Substitutions in a minibinder against a Chthoniobacter DUF4864 protein

The target is a DUF4864 domain-containing protein from Chthoniobacter.

Target sequence: MKTRALLVLMLLVSSVTWSWGADDLKPSDVRIKDALRAVVDAQLNAFRRDDYAGAYVFSDTEFRHQCPLDRFERMVRIGYPAIAHSTSARCGLAFDNGDEATVNVRVFSDGREPVDYQYTLRRDGEIWRITGVTLLKDQTTEV

Starting binder sequence: MTQDEYLDELERLNNILTRLRKKGNLSPEEEKLYEETKKEFIRLMKEYQEKFPLPGWPMNTEAVQ

Computed backbone of the complex, before any changes:
Amino acid sequence: MKTRALLVLMLLVSSVTWSWGADDLKPSDVRIKDALRAVVDAQLNAFRRDDYAGAYVFSDTEFRHQCPLDRFERMVRIGYPAIAHSTSARCGLAFDNGDEATVNVRVFSDGREPVDYQYTLRRDGEIWRITGVTLLKDQTTEV
Amino acid sequence: MTQDEYLDELERLNNILTRLRKKGNLSPEEEKLYEETKKEFIRLMKEYQEKFPLPGWPMNTEAVQ
Repeated sequence: MKTRALLVLMLLVSSVTWSWGADDLKPSDVRIKDALRAVVDAQLNAFRRDDYAGAYVFSDTEFRHQCPLDRFERMVRIGYPAIAHSTSARCGLAFDNGDEATVNVRVFSDGREPVDYQYTLRRDGEIWRITGVTLLKDQTTEV
Repeated sequence: MTQDEYLDELERLNNILTRLRKKGNLSPEEEKLYEETKKEFIRLMKEYQEKFPLPGWPMNTEAVQ
């Protein structure tokens, strides 16, 4: 426990995790919202074309270092079938701090109820890359 | 189980679930198979995520709606 205090100091120094924008996210303006939507739509379109290498490029560099393309493909097909087989999506409100962003996305697929996800993204130069996708529960799936 | 073994079994279960979902109008026996397969898939997904966590894309048991 206490030797993990040093690891906790490293975790407290998780200035690595440093304010990922969660501290000061604000509603995104139209330009940013459109850019985020374009990235999400492009990745969903790549999955629809069965182009997992193309979809993979929209993930951020850190994710790609930790998850090879083969594992990414299997993870999405197995753990995110609504995304893998999406027919359309509706992007909701977006929030950002200039470096990090979130956008809620309702994903439609054949034979399934719509599924709501929160996408997280990080800016990489002039483009946004997806850092994660998390399932949203209940309230947003009723519509 | 190895990571590949987990993914192989999860993939097999997912194929069953996908096939039944696409068919629709399931018989009582097919509904039972679906529910049993979903239960096992959720169990293995939890084990897999604990042993081989994926950053940014958590393998969520609720993805199997």

All structures and outcomes described here are computed rather than measured, with each effect judged at the predicted interface.

The first step, R21D in helix 1 of the binder, is predicted to impair binding. The original arginine lies near the target's R112, so reversing its charge could in principle turn repulsion into attraction. The much shorter aspartate, however, finds no lasting partner. The contacts do not explain why this is worse, and the starting design remains the incumbent, the best design so far.

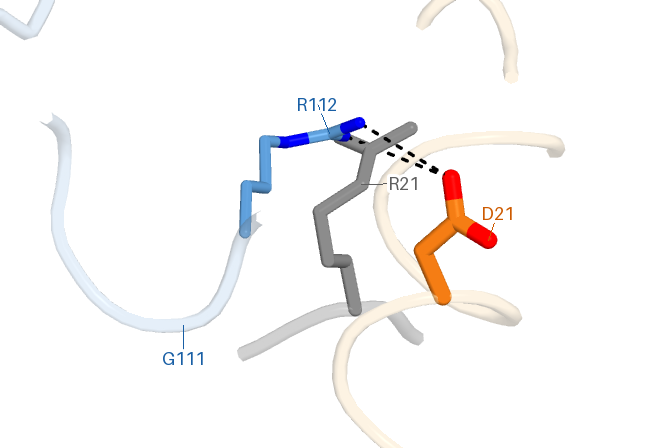
R21D near target G111 and R112, with the old side chain in gray, the new one in orange and target residues in blue. In every panel, a dashed line is a polar contact in that particular model; a bond that most other predictions lack is treated as absent in the text.

L7Y, also in helix 1, is expected to give a far weaker binder and is discarded. The leucine rests against the target's R74 and I78, whereas the tyrosine variant cannot be placed on the target reliably. A plausible reading is that this site suits the compact shape of leucine and accommodates a long, rigid ring poorly.

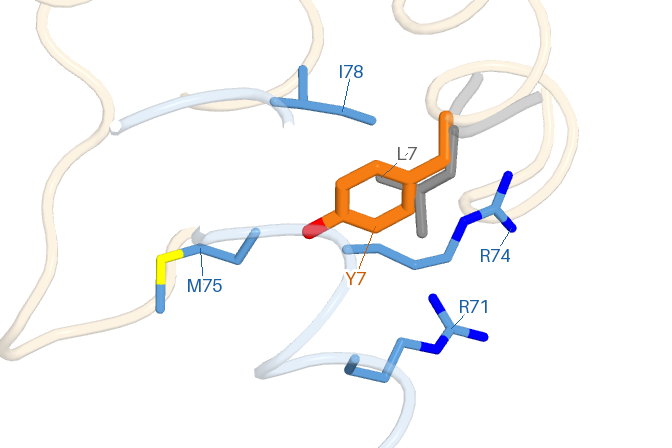
L7Y with target R71, R74, M75 and I78.

In the binder's C-terminal loop, E62D leaves predicted binding about the same. Either acid touches the target's L135, although binder N60 loses its own contact with that leucine. Side-chain length seems to matter little here, and the incumbent is kept.

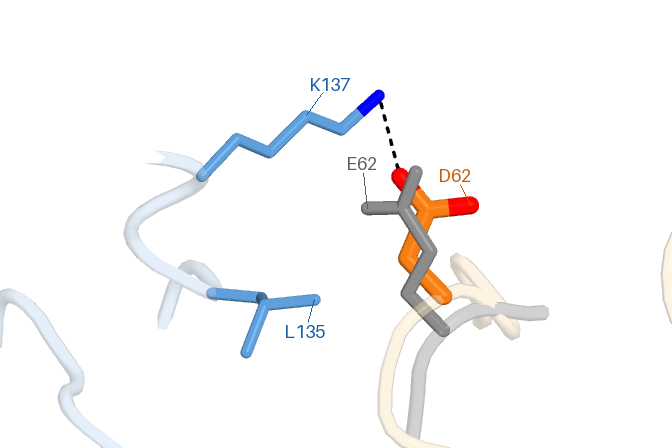
E62D beside target L135 and K137.

The next step combines E11Y and R21K in helix 1 with F41L in helix 2, and is predicted to impair binding. Tyrosine lies against the target's R74, R77 and I78 but cannot make the salt bridge that glutamate forms with R74. The smaller L41 no longer reaches target I78, and K21 has no consistent partner. The lost charge pair may outweigh the added packing, but the three effects cannot be separated, and none of the substitutions is retained.

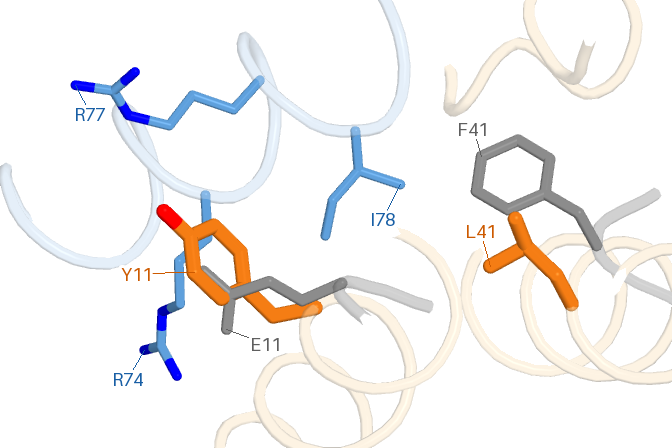
E11Y and F41L with target R74, R77 and I78.

With E11V alone, the design is expected to be a much weaker binder. Glutamate both pairs with target R74 and touches I78, and with valine the model settles on no dependable arrangement. Valine is short, uncharged and less at home in a helix, so the lost salt bridge is a likely cause, though perhaps not the only one. E11 stays.

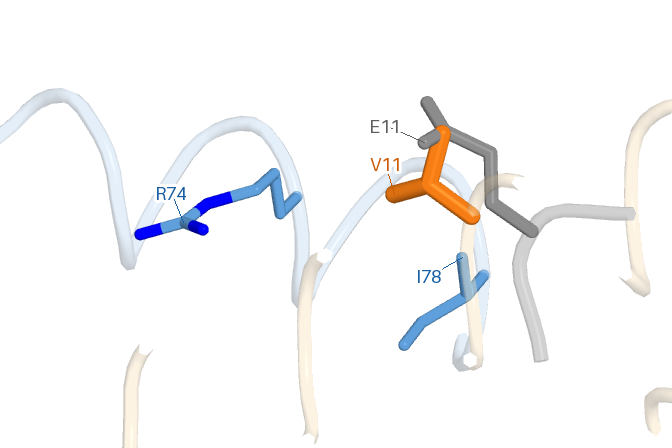
E11V next to target R74 and I78.

Together, D4L and R21Q in helix 1 and G56D in the loop are predicted to impair binding severely, and all are dropped. The variant has no trustworthy placement, leaving only the old contacts as a guide. Binder D4 forms salt bridges with target R71 and R74, which leucine cannot do, while R21 sits near target R112. G56 makes a backbone hydrogen bond with target V133, a close approach that a side chain might obstruct. Any of these changes could contribute.

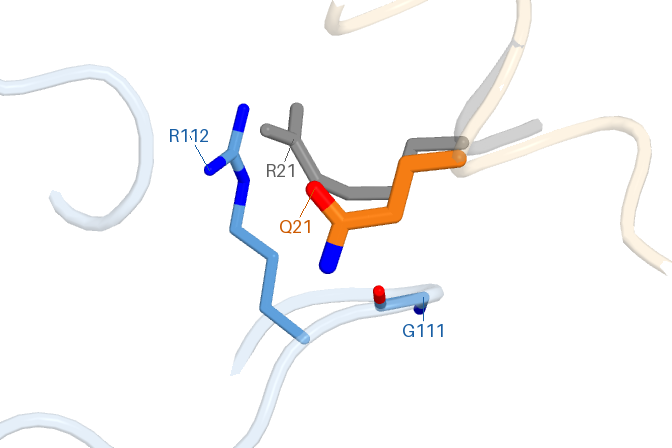
R21Q near target G111 and R112, with the variant superimposed on the earlier design's pose.

Back in helix 1, L7E is expected to yield a weaker binder. The glutamate gains salt bridges to the target's R71 and R74 and still leans on R74, but gives up leucine's contact with I78. Since binder D4, D8 and E11 already pair with these arginines, another acid may be worth less than a well-fitted nonpolar side chain. The starting design remains the incumbent.

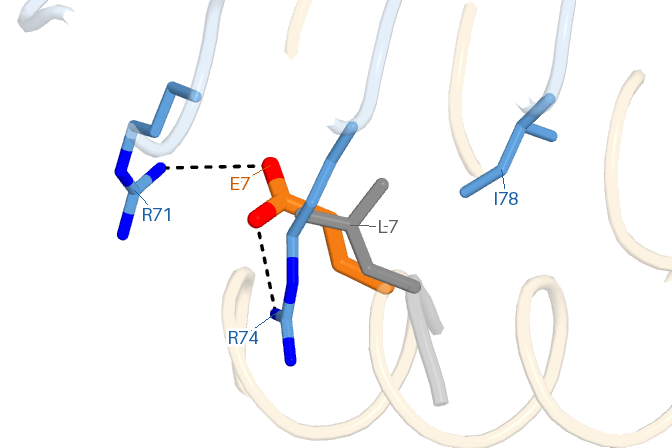
L7E with target R71, R74 and I78.

N14F, further along helix 1, is predicted to improve binding. Asparagine's hydrogen bond to the backbone of target R77 gives way to a phenyl ring lying against I78 and P81. Covering this nonpolar patch apparently more than repays both that bond and the loss of binder F41's contact with I78. The variant becomes the incumbent.

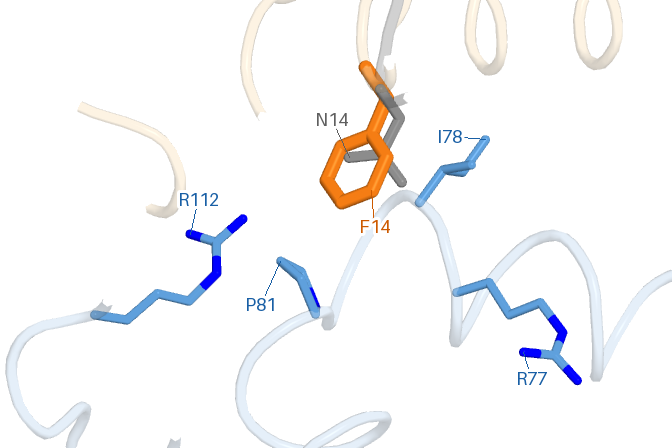
N14F among target R77, I78, P81 and R112.

Near the start of helix 1, Q3E is predicted to impair binding and is not adopted. Like glutamine, glutamate rests against target R71, and it adds a salt bridge there. Meanwhile, binder F41 regains contact with target I78 and M45 loses it. These changes offer no clear explanation, but again an extra charge pair does not guarantee a gain.

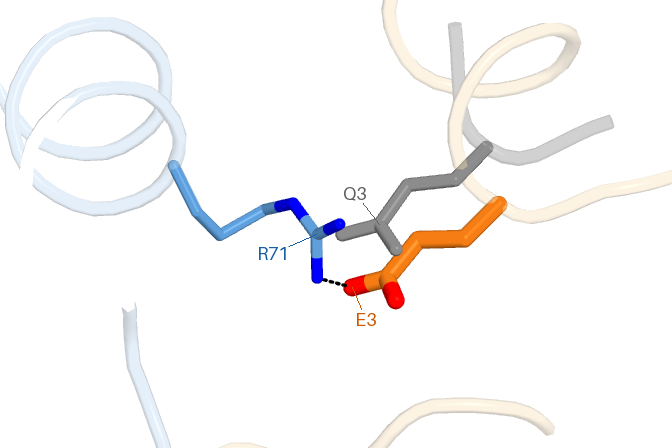
Q3E beside target R71.

Y48F in helix 2 makes essentially no difference to predicted binding. Neither ring is in steady contact with the target, which probably explains why the hydroxyl is dispensable. Elsewhere, binder W57 picks up target I83 and binder M45 leaves I78. The incumbent keeps its tyrosine.

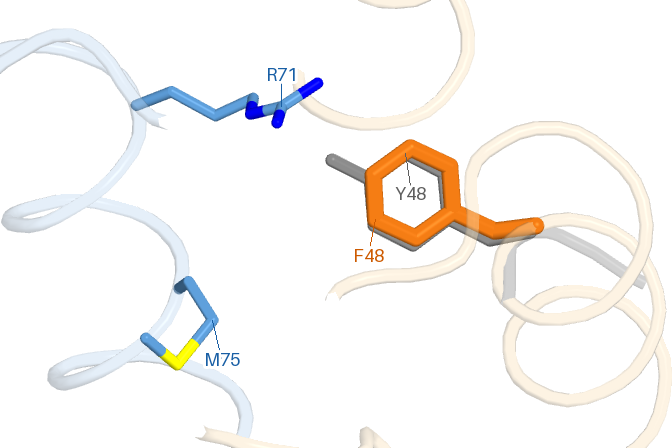
Y48F with target R71 and M75.

A far weaker binder is expected from E11R in helix 1, which is rejected. The incumbent's glutamate lies along target R74 and forms a salt bridge with it, whereas the arginine variant has no reliable bound position. Placing a positive charge beside R74 is presumably unfavorable. Taken with the valine and tyrosine variants, this suggests that position 11 needs its acid.

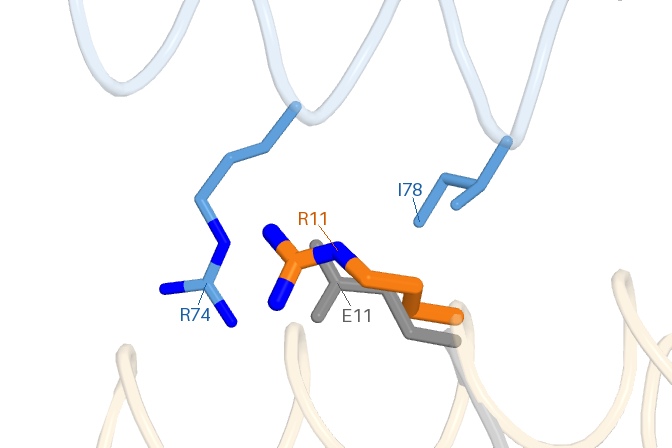
E11R near target R74 and I78, with the variant superimposed on the earlier design's pose.

R21K, now alone in helix 1, is predicted neither to improve nor to impair binding appreciably. Lysine keeps a positive charge near target R112, much as arginine does, although binder M45 loses touch with I78. This hints that the earlier setback involving R21K arises from E11Y or F41L, though the background differs. R21 is retained.

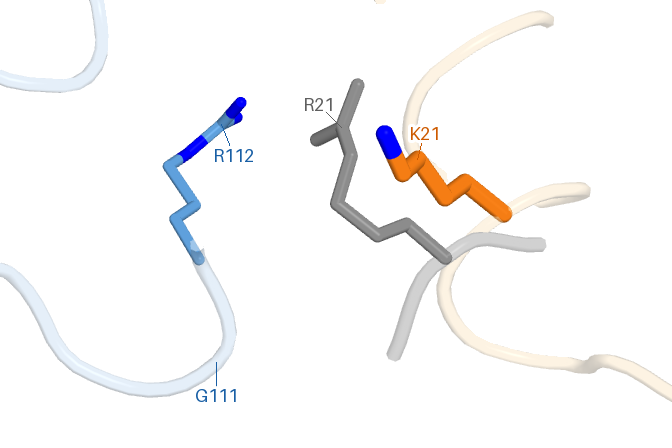
R21K beside target G111 and R112.

With P58K in the loop, the design is expected to be a stronger binder. Position 58 keeps its backbone hydrogen bond to target Y80 and adds one to the backbone of V133. Proline lacks an amide hydrogen, so the benefit may come from freeing the backbone more than from lysine's charge. The neighboring W57 also shifts, trading contacts with target F72 and V76 for one with I130 and a hydrogen bond to the backbone of T131. P58K joins N14F in the incumbent.

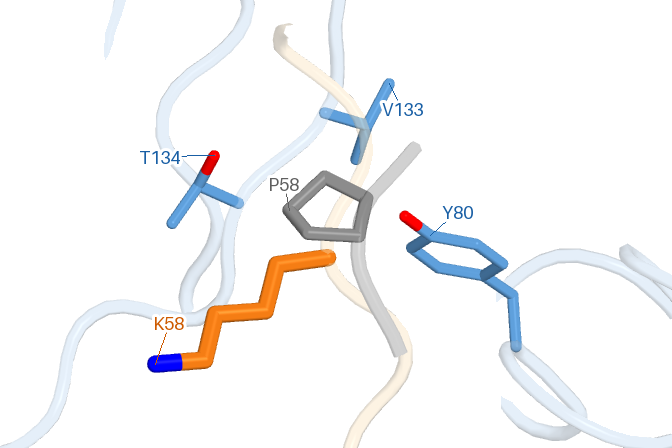
P58K with target Y80, V133 and T134.

Combining F14K in helix 1 with K58R and T61A in the loop is predicted to impair binding. K14 touches target R77 and I78 but not P81. R58 keeps the bond to target Y80 and touches T134 but loses the bond to V133, while position 61 has no regular partner before or after. Helix 1 also loses contacts, including the salt bridge from D4 to target R74. Removal of the beneficial phenyl ring is a reasonable suspect, though it is not isolated here. The incumbent stands.

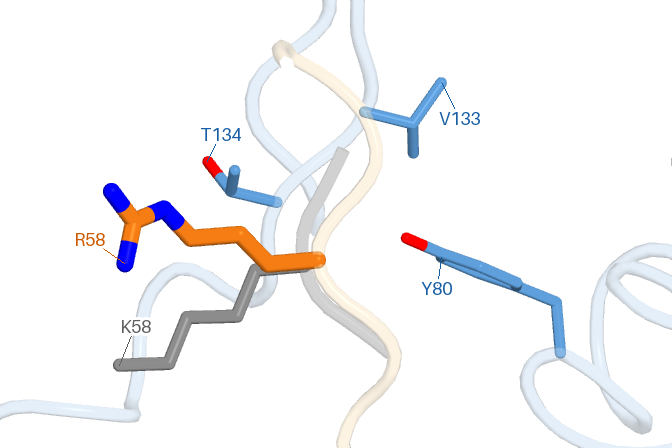
K58R with target Y80, V133 and T134.

L7M in helix 1 is expected to produce a weaker binder. In the incumbent, leucine lies against target R71 and R74. Methionine keeps only R74, adding a backbone hydrogen bond to it, while that arginine loses its salt bridge with binder D4 and its packing with E11. Leucine stays, and its advantage over tyrosine, glutamate and methionine suggests that its branched shape matters as well as its nonpolar character.

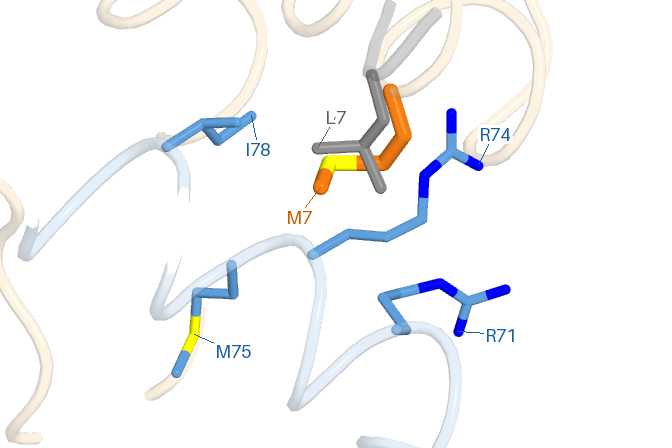
L7M among target R71, R74, M75 and I78.

The loop substitutions M59W, E62D and A63N are together predicted to improve binding, and all are carried forward. Tryptophan preserves methionine's contacts with target M75, G79 and Y80, reaches I78, and donates a hydrogen bond to the backbone of M75. Where alanine has no stable contact, N63 rests on target T140 and pairs backbone to backbone with T141. Position 62 is now unengaged with either acid, and E62D alone is neutral in the earlier step. The gain therefore probably comes from M59W, A63N or both.

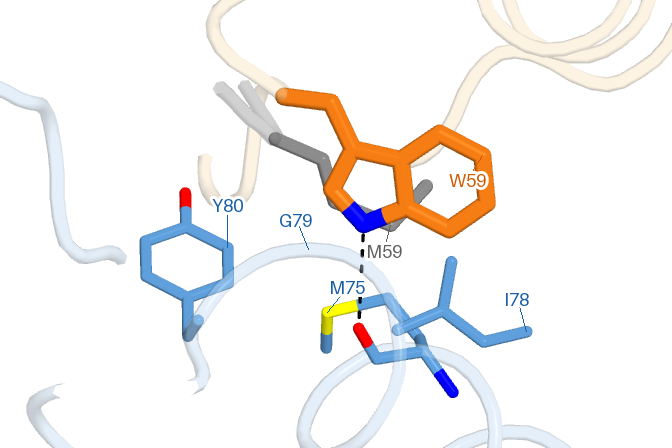
M59W with target M75, I78, G79 and Y80.

The best design overall carries N14F, P58K, M59W, E62D and A63N. It is expected to be a far stronger binder than the starting design, and its interface is modelled with confidence.

Final binder sequence: MTQDEYLDELERLFNILTRLRKKGNLSPEEEKLYEETKKEFIRLMKEYQEKFPLPGWKWNTDNVQ

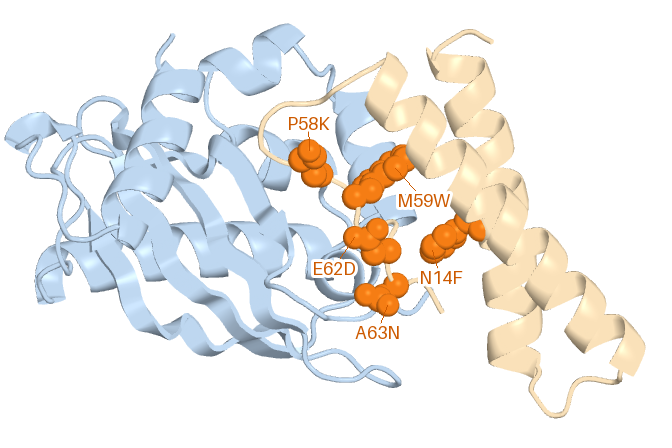
The whole final complex, with the target in pale blue, the binder in pale orange and side chains that differ from the start as orange spheres.

Against this target, the predictions favor a helix that presents acids at positions 4, 8 and 11 to the target's R71 and R74, with the clearest evidence for E11, and keeps leucine at position 7. They also favor nonpolar cover for target I78, supplied by binder L10, F41 and the aromatic F14. In the loop, L54, W57 and W59 offer large hydrophobic side chains to the surface around target M75, although only position 59 is varied, and never alone. Positions 56, 58 and 63 contribute backbone hydrogen bonds to target V133, Y80 and T141, respectively. Lysine is preferred to proline at 58, even though its added bond to V133 is absent from the final model.

The predictions disfavor removing or reversing the charge at position 11, replacing L7 with the bulkier or more flexible residues tried, and adding acids at positions 3, 7 or 21 merely because a target arginine is nearby. Conservative substitutions at 21, 48 and 62 are expected to make little difference.